Interviewer: What is the target, and where is the site?

Designer: It is a HicB family antitoxin from a toxin-antitoxin system, possibly just one domain of it. The site spans a helix, neighbouring strands and their loops. All structures and binding outcomes we discuss are computed rather than measured.

Interviewer: The target sequence is: MMDKRFDGFSVHLHQDDEGAWLAHFVERPEISAFGESPETALSELAIAWCAVKAVYEDRGIPVPVAPARKNYSGSFNVRVSKTLHRSLAMEAARQGVSLNALVAAKLAKAVRPF

The starting design, a helical minibinder of 67 residues, is: SAEILRRLRERLATIESQYQKSLRWAEKIAGDTASVEEKLATNQLLYEVMQQLVKDAIERAERAAAQ

The predicted pose of the binder on its target:
């Protein structure tokens, strides 16, 4: 469930054993609130989230960002087996491209765009 | 104004009683030892903020009732 109050975080709702409604971020389930109804639980979560963001900003603490909204540099590190590394390097050499270019092309083919 | 204060105090008591449920929820979803302390601290911050918002509203309502 996507709601504009929650900065791209997905929200899950369920009722506990005592009949209270729990709303929480799917990606950060520790960010949660209770209410007497689904609507109240969502309102409480939104109020708490707004207030916590303000506290984080005031204290200079990085505000958590939904994975769907993170700024991605396009650079990251992975650890692979020596065998795979050599295979990729040999293939890149055969194609006349850099290792980075080969890997980027292979990942683009494997991952569907939005 | 007296009704508003009663409702705010009931809300504060509800938040305080829900804190233990919230800690158990946070422990339940903390599946990575490296992140358990961060998840519990985030949960605690959420409840401290909610409590403070209601306490501030109570103080404002108490000042208005004293006029």
């Amino acid at each position: 469930m996507m709601d504009k109050r929650f900065d791209g975080f997905s929200v899950h709702l369920h009722q506990d054993d005592e009949g209270a409604w729990l709303a929480h971020f799917v990606e950060r389930p520790e960010i949660s609130a209770f209410g007497e109804s689904p609507e109240t639980a969502l309102s409480e979560l939104a109020i708490a989230w707004c207030a916590v963001k303000a506290v984080y900003e005031d204290r200079g603490i990085p505000v958590p960002v939904a994975p769907a909204r993170k700024n991605y540099s396009g650079s990251f590190n992975v650890r692979v087996s020596k065998t795979l590394h050599r295979s990729l390097a040999m293939e890149a050499a055969r194609q006349g491209v850099s290792l980075n270019a080969l890997v980027a092309a292979k990942l683009a083919k494997a991952v569907r765009p939005f | 104004s007296a009704e508003i204060l009663r409702r705010l105090r009931e809300r504060l008591a509800t938040i305080e009683s829900q804190y233990q449920k919230s800690l158990r929820w946070a422990e339940k979803i903390a599946g990575d030892t490296a992140s358990v302390e961060e998840k519990l601290a985030t949960n605690q911050l959420l409840y401290e903020v909610m409590q403070q918002l209601v306490k501030d509203a109570i103080e404002r309502a108490e000042r208005a009732a004293a006029q």

Each step alters the baseline, the best design so far. Take leucine 45 to isoleucine, tyrosine 47 to glutamine and leucine 53 to serine, all in the binder's second helix. Is binding tighter or looser?

Designer: The starting design has no reliable placement on the target, so the old contacts are unknown. The prediction is looser. The variant cannot be placed either, leaving no contacts to explain why.

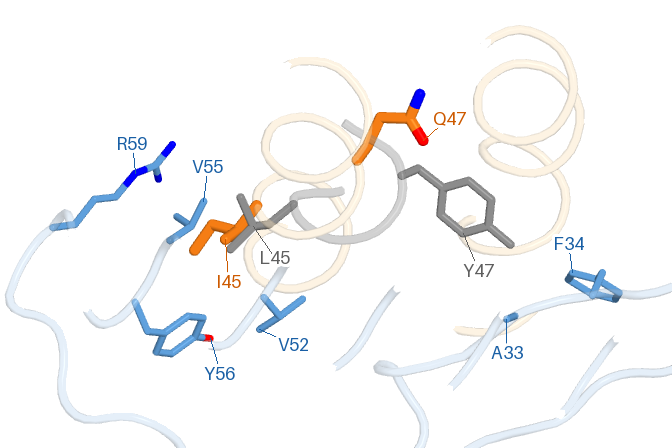
Leucine 45 to isoleucine and tyrosine 47 to glutamine, with old side chains gray, new ones orange and target residues, including Phe34, Val52 and Val55, blue. The close-ups each come from a single predicted structure, whose polar contacts are dashed; some don't hold up in repeat predictions, and the text doesn't count them.

Interviewer: Is the binder stronger or weaker with isoleucine 29 to proline in the first helix, plus leucine 46 to threonine and valine 49 to alanine in the second?

Designer: Weaker, as modelled, and still without a dependable pose. Proline may disrupt the helix, while the other changes remove hydrophobic surface.

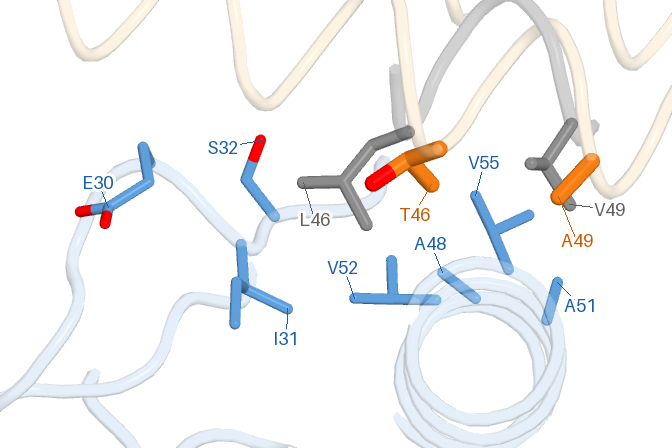
Leucine 46 to threonine and valine 49 to alanine, with target Ala48, Ala51 and Val52.

Interviewer: Suppose the changes are isoleucine 29 to glutamate, glutamate 38 to aspartate and methionine 50 to phenylalanine. What happens?

Designer: Binding is predicted to weaken. The placement remains uncertain, so no particular contact can be blamed.

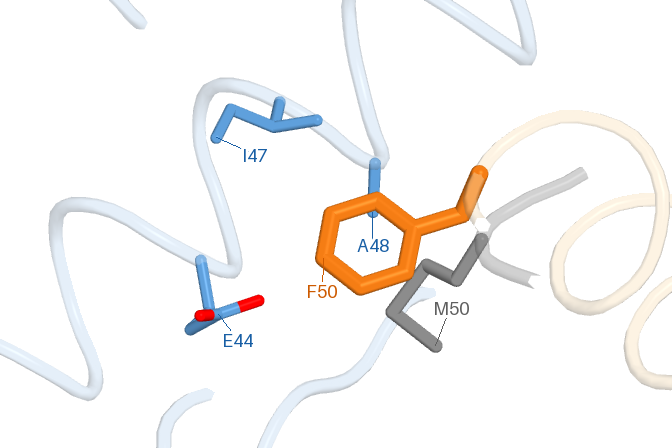
Methionine 50 to phenylalanine, with target Glu44, Ile47 and Ala48.

Interviewer: Are glutamine 18 to glycine, leucine 46 to aspartate and methionine 50 to proline expected to increase affinity?

Designer: No, a decrease is expected. Again there is no trustworthy pose, but glycine and proline tend to destabilize helices, and here each helix receives one.

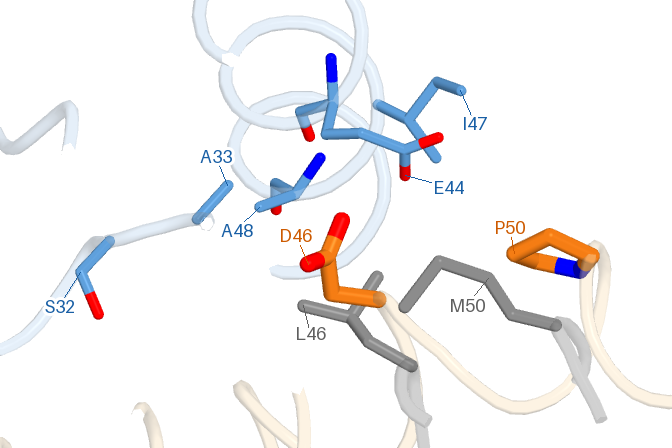
Leucine 46 to aspartate and methionine 50 to proline, with target Glu44, Ile47 and Ala48, the old binder overlaid on the new pose.

Interviewer: What about leucine 46 to methionine alone: tighter or looser?

Designer: Tighter, by prediction, and this becomes the baseline. The binder now has a defined position, with its Met46 against target Ile31, Ala48 and Val52. Leucine is hydrophobic too, so the gain probably reflects how the side chain's shape fits this nonpolar patch.

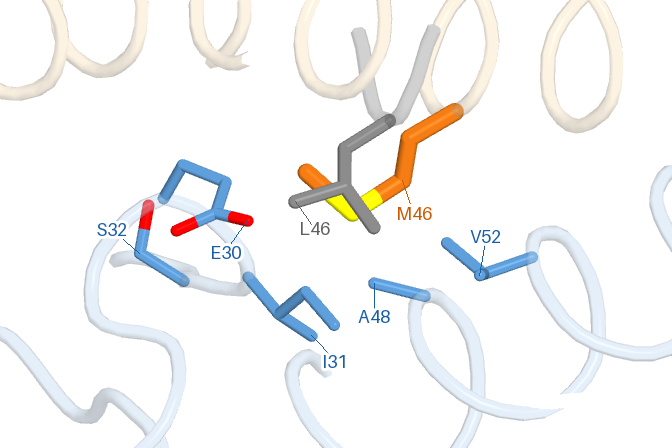
Leucine 46 to methionine, with target Ile31, Ala48 and Val52.

Interviewer: Do threonine 42 to isoleucine, glutamine 44 to arginine and methionine 50 to lysine make a stronger or weaker binder?

Designer: In the binder's second helix, Thr42 rests on target Glu30, Gln44 has no lasting partner, and Met50 lies against target Ile47 and Ala48. The variant is predicted to be stronger, and all three changes carry forward.

Binder Ile42 still meets target Glu30, and binder Arg44 stays free. Binder Lys50 keeps methionine's contacts while adding a salt bridge to target Glu44 and a hydrogen bond to its backbone. A nonpolar stem with a charged tip plausibly suits this spot, though the step doesn't isolate it. Elsewhere, binder Lys21 gains a salt bridge to target Asp16, and binder Ser22 loses its hydrogen bond to target Ser32.

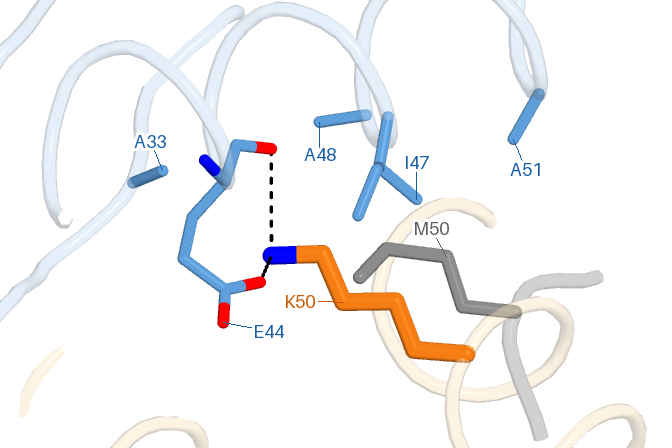
Methionine 50 to lysine, with target Glu44, Ile47 and Ala48.

Interviewer: Suppose isoleucine 42 to methionine and lysine 50 to isoleucine follow, at those same contacts. What happens?

Designer: Binding is expected to weaken. Binder Met42 additionally reaches target Val52 and Tyr56, and binder Ser22 regains its hydrogen bond. But Ile50 in the binder keeps only the nonpolar contacts, and losing the links to target Glu44 may outweigh those gains.

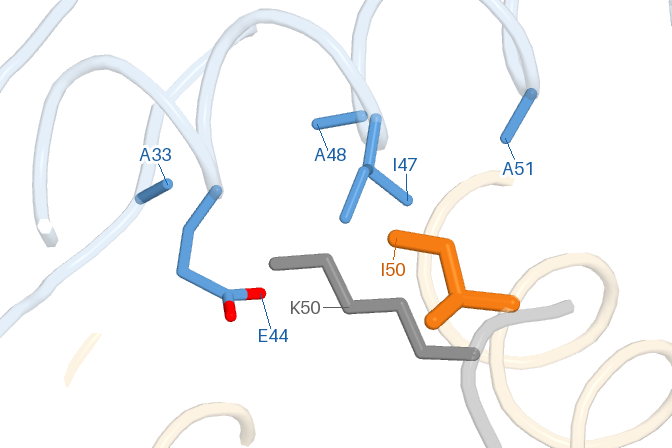
Lysine 50 to isoleucine, with target Glu44, Ile47 and Ala48.

Interviewer: Should tyrosine 47 to leucine raise affinity?

Designer: Binder Tyr47 only grazes Ala33 and Phe34 on a target strand. No, a large decrease is expected. Leucine makes no consistent contact, and binder Lys50 loses its backbone hydrogen bond, although binder Lys21 now meets target Ala20. The ring may help seat the helix, but its light contacts hardly explain so large a loss.

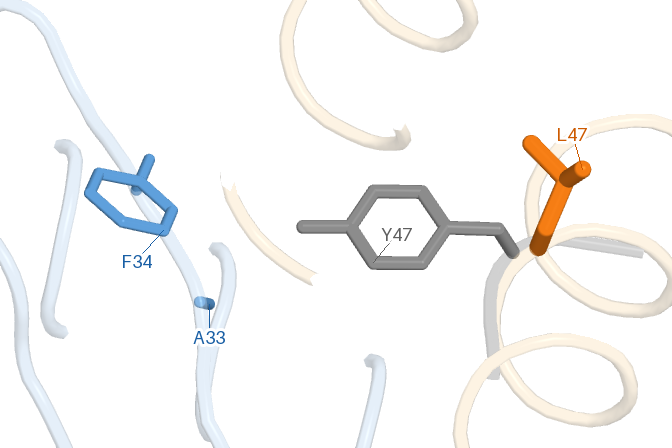
Tyrosine 47 to leucine, with target Ala33 and Phe34.

Interviewer: Is binding tighter or looser with serine 22 to tyrosine, lysine 39 to asparagine and methionine 46 to threonine?

Designer: Binder Ser22 brushes target Phe34, binder Lys39 leans on target Glu30, and the methionine occupies the nonpolar patch. The computed result is looser.

The tyrosine settles on target Phe34 and the asparagine hydrogen-bonds to target Glu30 and Tyr56, but the threonine scarcely reaches target Ala48 and Ala51. The binder shifts, gaining contacts through its Thr14 and Lys21 and losing others through its Gln18, Ile42 and Leu45. The new bonds may not repay a poorly filled patch.

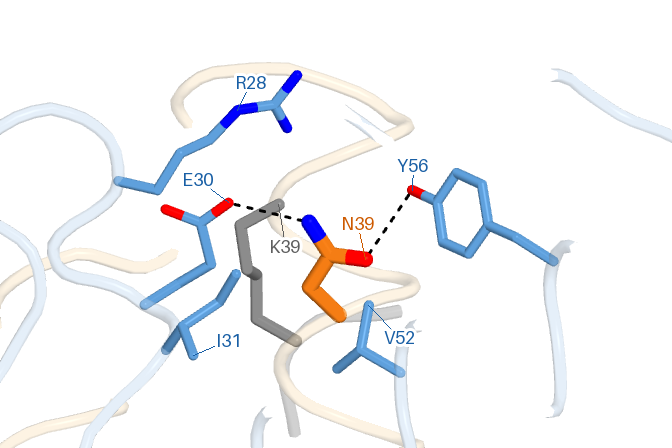
Lysine 39 to asparagine, with target Glu30 and Tyr56, the old binder overlaid on the new pose.

Interviewer: Take isoleucine 42 to leucine, methionine 46 to leucine and lysine 50 to methionine. Stronger or weaker?

Designer: The old residues meet the target's Glu30, nonpolar patch and Glu44 region, respectively. The prediction is much weaker, and the binder can no longer be placed reliably. Positions 46 and 50 revert to their starting residues, probably sacrificing both fit and charge pairing.

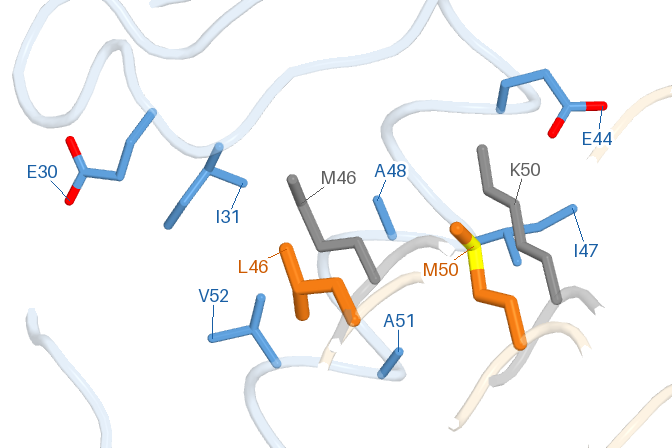
Methionine 46 to leucine and lysine 50 to methionine, with target Ile31, Glu44, Ala48 and Val52.

Interviewer: What would isoleucine 29 to tyrosine with lysine 39 to methionine do?

Designer: Both old residues touch Glu30 in a target loop, and the isoleucine also touches target Pro29. Modelled binding weakens sharply. The replacements keep those contacts, and the new methionine adds target Ile31. However, the pose moves: binder Met46 loses target Ile31, while binder Lys50 loses target Ala48 and its backbone hydrogen bond. Repacking at the loop may pull these residues out of position.

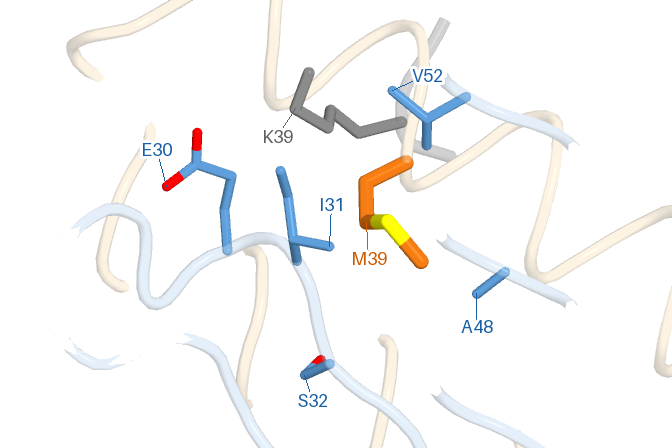
Lysine 39 to methionine, with target Glu30 and Ile31, the old binder overlaid on the new pose.

Interviewer: Is isoleucine 42 to histidine expected to increase affinity?

Designer: That isoleucine sits against target Glu30. No, a large drop is expected, with no dependable pose remaining. A polar ring may fit badly where the compact, branched threonine and isoleucine are both accommodated.

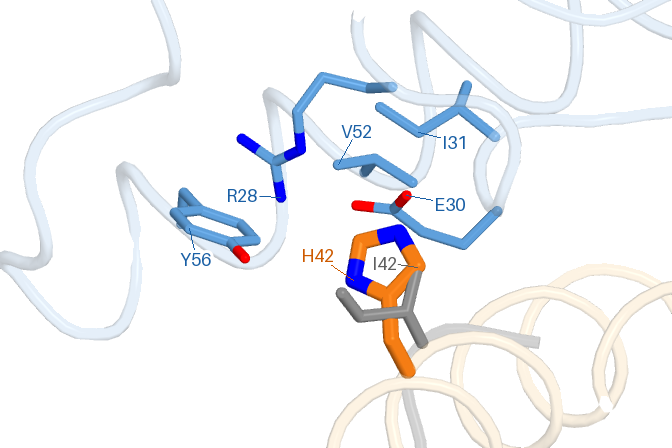
Isoleucine 42 to histidine, with target Glu30, Val52 and Tyr56.

Interviewer: Does arginine 11 to glycine give a tighter or looser binder?

Designer: Arg11, in the binder's first helix, forms a salt bridge with target Glu44. Far looser is the prediction, and the placement becomes uncertain. Glycine removes the charge pair and may also loosen the helix.

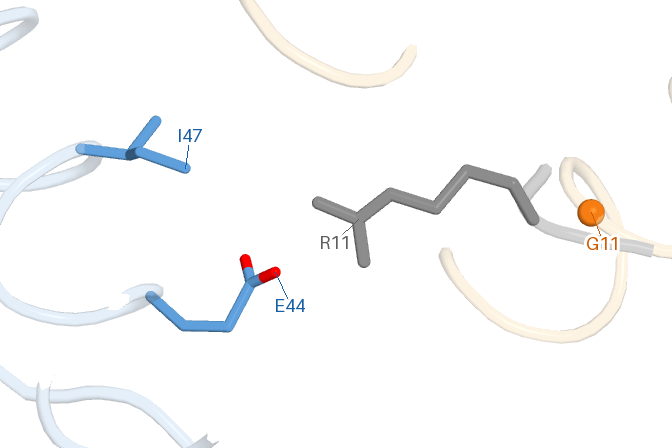
Arginine 11 to glycine, with target Glu44 and Ile47.

Interviewer: And arginine 11 to valine with methionine 46 to glutamate, at that salt bridge and the nonpolar patch: stronger or weaker?

Designer: Much weaker, as computed, with no convincing pose. Valine cannot pair with target Glu44, and burying glutamate's charge in the patch is probably costly. Either could be responsible.

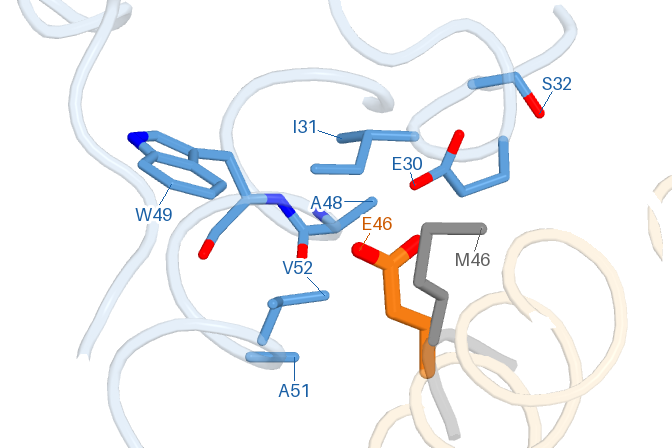
Methionine 46 to glutamate, with target Ile31, Ala48 and Val52, the variant overlaid on the earlier design's pose.

Interviewer: Suppose valine 36 to leucine and leucine 45 to isoleucine are introduced. What happens?

Designer: In the binder's second helix, Val36 has no stable contact, while Leu45 touches target Val52 and Val55. Binding is predicted to improve, and both changes join the baseline. Binder Leu36 stays unengaged, but binder Ile45 adds target Ala51 and Tyr56 to the old contacts. Broader coverage of the target helix is the likely reason, although it isn't isolated. The same change appears in the losing first step, so a losing group need not condemn each member.

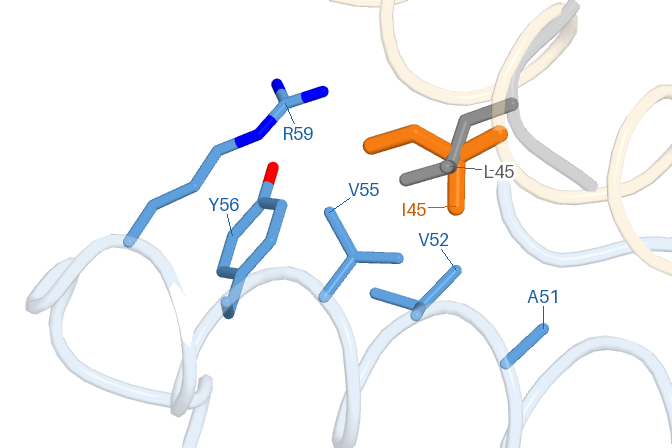
Leucine 45 to isoleucine, with target Ala51, Val52, Val55 and Tyr56.

Interviewer: Should arginine 11 to tyrosine, at the salt bridge to target Glu44, increase affinity?

Designer: No, a decrease is expected. Tyrosine touches that glutamate and hydrogen-bonds to it, but lacks the charge. Binder Gln18 and Lys50 lose their hydrogen bonds to the target backbone, and the lysine also loses target Ala48. Together with glycine and valine, this suggests positive charge matters here.

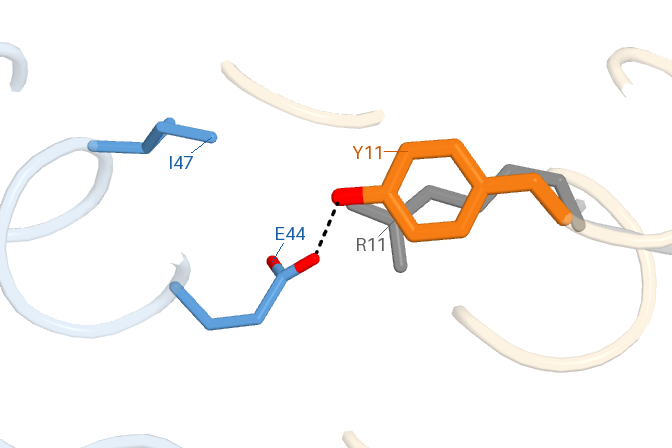
Arginine 11 to tyrosine, with target Glu44 and Ile47.

Interviewer: Is binding tighter or looser with lysine 21 to arginine, methionine 46 to leucine and lysine 50 to phenylalanine?

Designer: Binder Lys21 forms salt bridges with target Asp16 and Glu18 and touches target Phe34; the others hold the target's nonpolar patch and Glu44 region. The variant is modelled as far looser.

The arginine loses target Asp16, the leucine misses target Ile31, and the phenylalanine gains target Ala51 but gives up target Glu44. Binder Ile45 and Val49 also lose contacts on the target helix. Lost charge pairing and poorer packing probably both contribute.

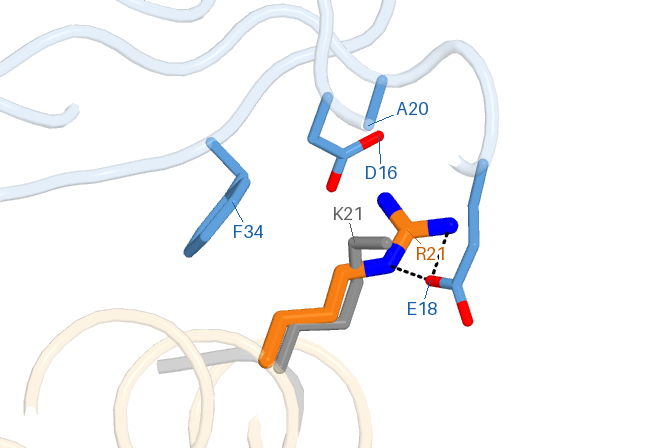
Lysine 21 to arginine, with target Asp16, Glu18 and Phe34.

Interviewer: Is methionine 46 to isoleucine stronger or weaker than the baseline?

Designer: The methionine contacts target Ile31, Ala48 and Val52. The prediction is stronger, so the change is kept. Isoleucine touches only target Ala48 and Val52, as leucine does in the previous step, so the contacts don't explain the gain. Perhaps its stiffer side chain, branched near the backbone, fits with less loss of freedom.

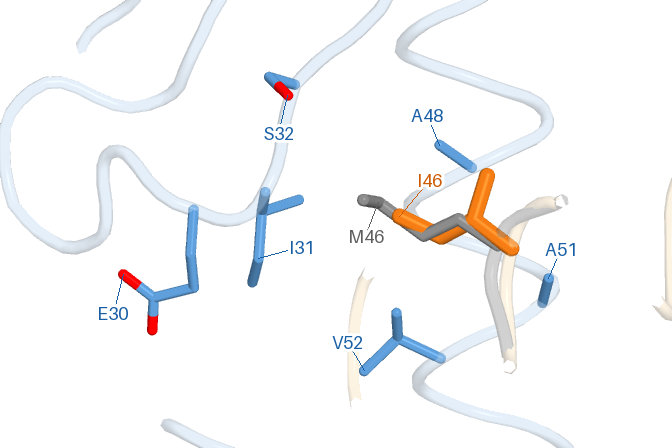
Methionine 46 to isoleucine, with target Ile31, Ala48 and Val52.

Interviewer: Which design is best overall?

Designer: That one, with a confidently modelled interface and far better predicted binding than the start. It carries Leu36, Ile42, Arg44, Ile45, Ile46 and Lys50, and reads: SAEILRRLRERLATIESQYQKSLRWAEKIAGDTASLEEKLAINRIIYEVKQQLVKDAIERAERAAAQ

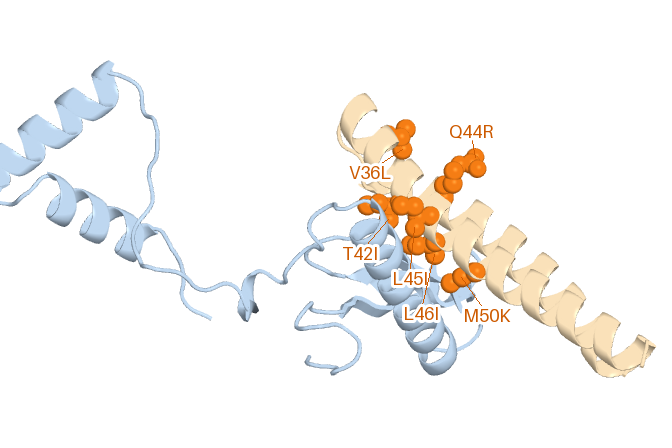
The whole final complex, with the target pale blue, the binder pale orange and side chains that differ from the start as orange spheres.

Interviewer: So what does this target want from a binder?

Designer: The predictions favor a hydrophobic centre flanked by positive charges. Binder Ile45, Ile46 and Val49 cover the target helix at Ala48, Ala51, Val52, Val55 and Tyr56. Shape matters at binder position 46, where single changes favor methionine over leucine, then isoleucine over methionine. Binder Arg11 and Lys50 pair with target Glu44, and binder Lys21 and Arg24 with target Glu18.

Binder Ile29, Lys39 and Ile42 line the target loop at Glu30, and binder Gln18 meets target Phe34. Binder Trp25 lies on target His14, Leu22 and His24 and hydrogen-bonds to the backbone of target Pro29, though no step tests it or binder Arg24.

In the binder, the predictions favor keeping Tyr47 despite its light contact, and avoiding histidine at 42 or an uncharged residue at 11. Less directly, the grouped changes argue against polar residues at 46, purely hydrophobic ones at 50, and proline or glycine within the helices.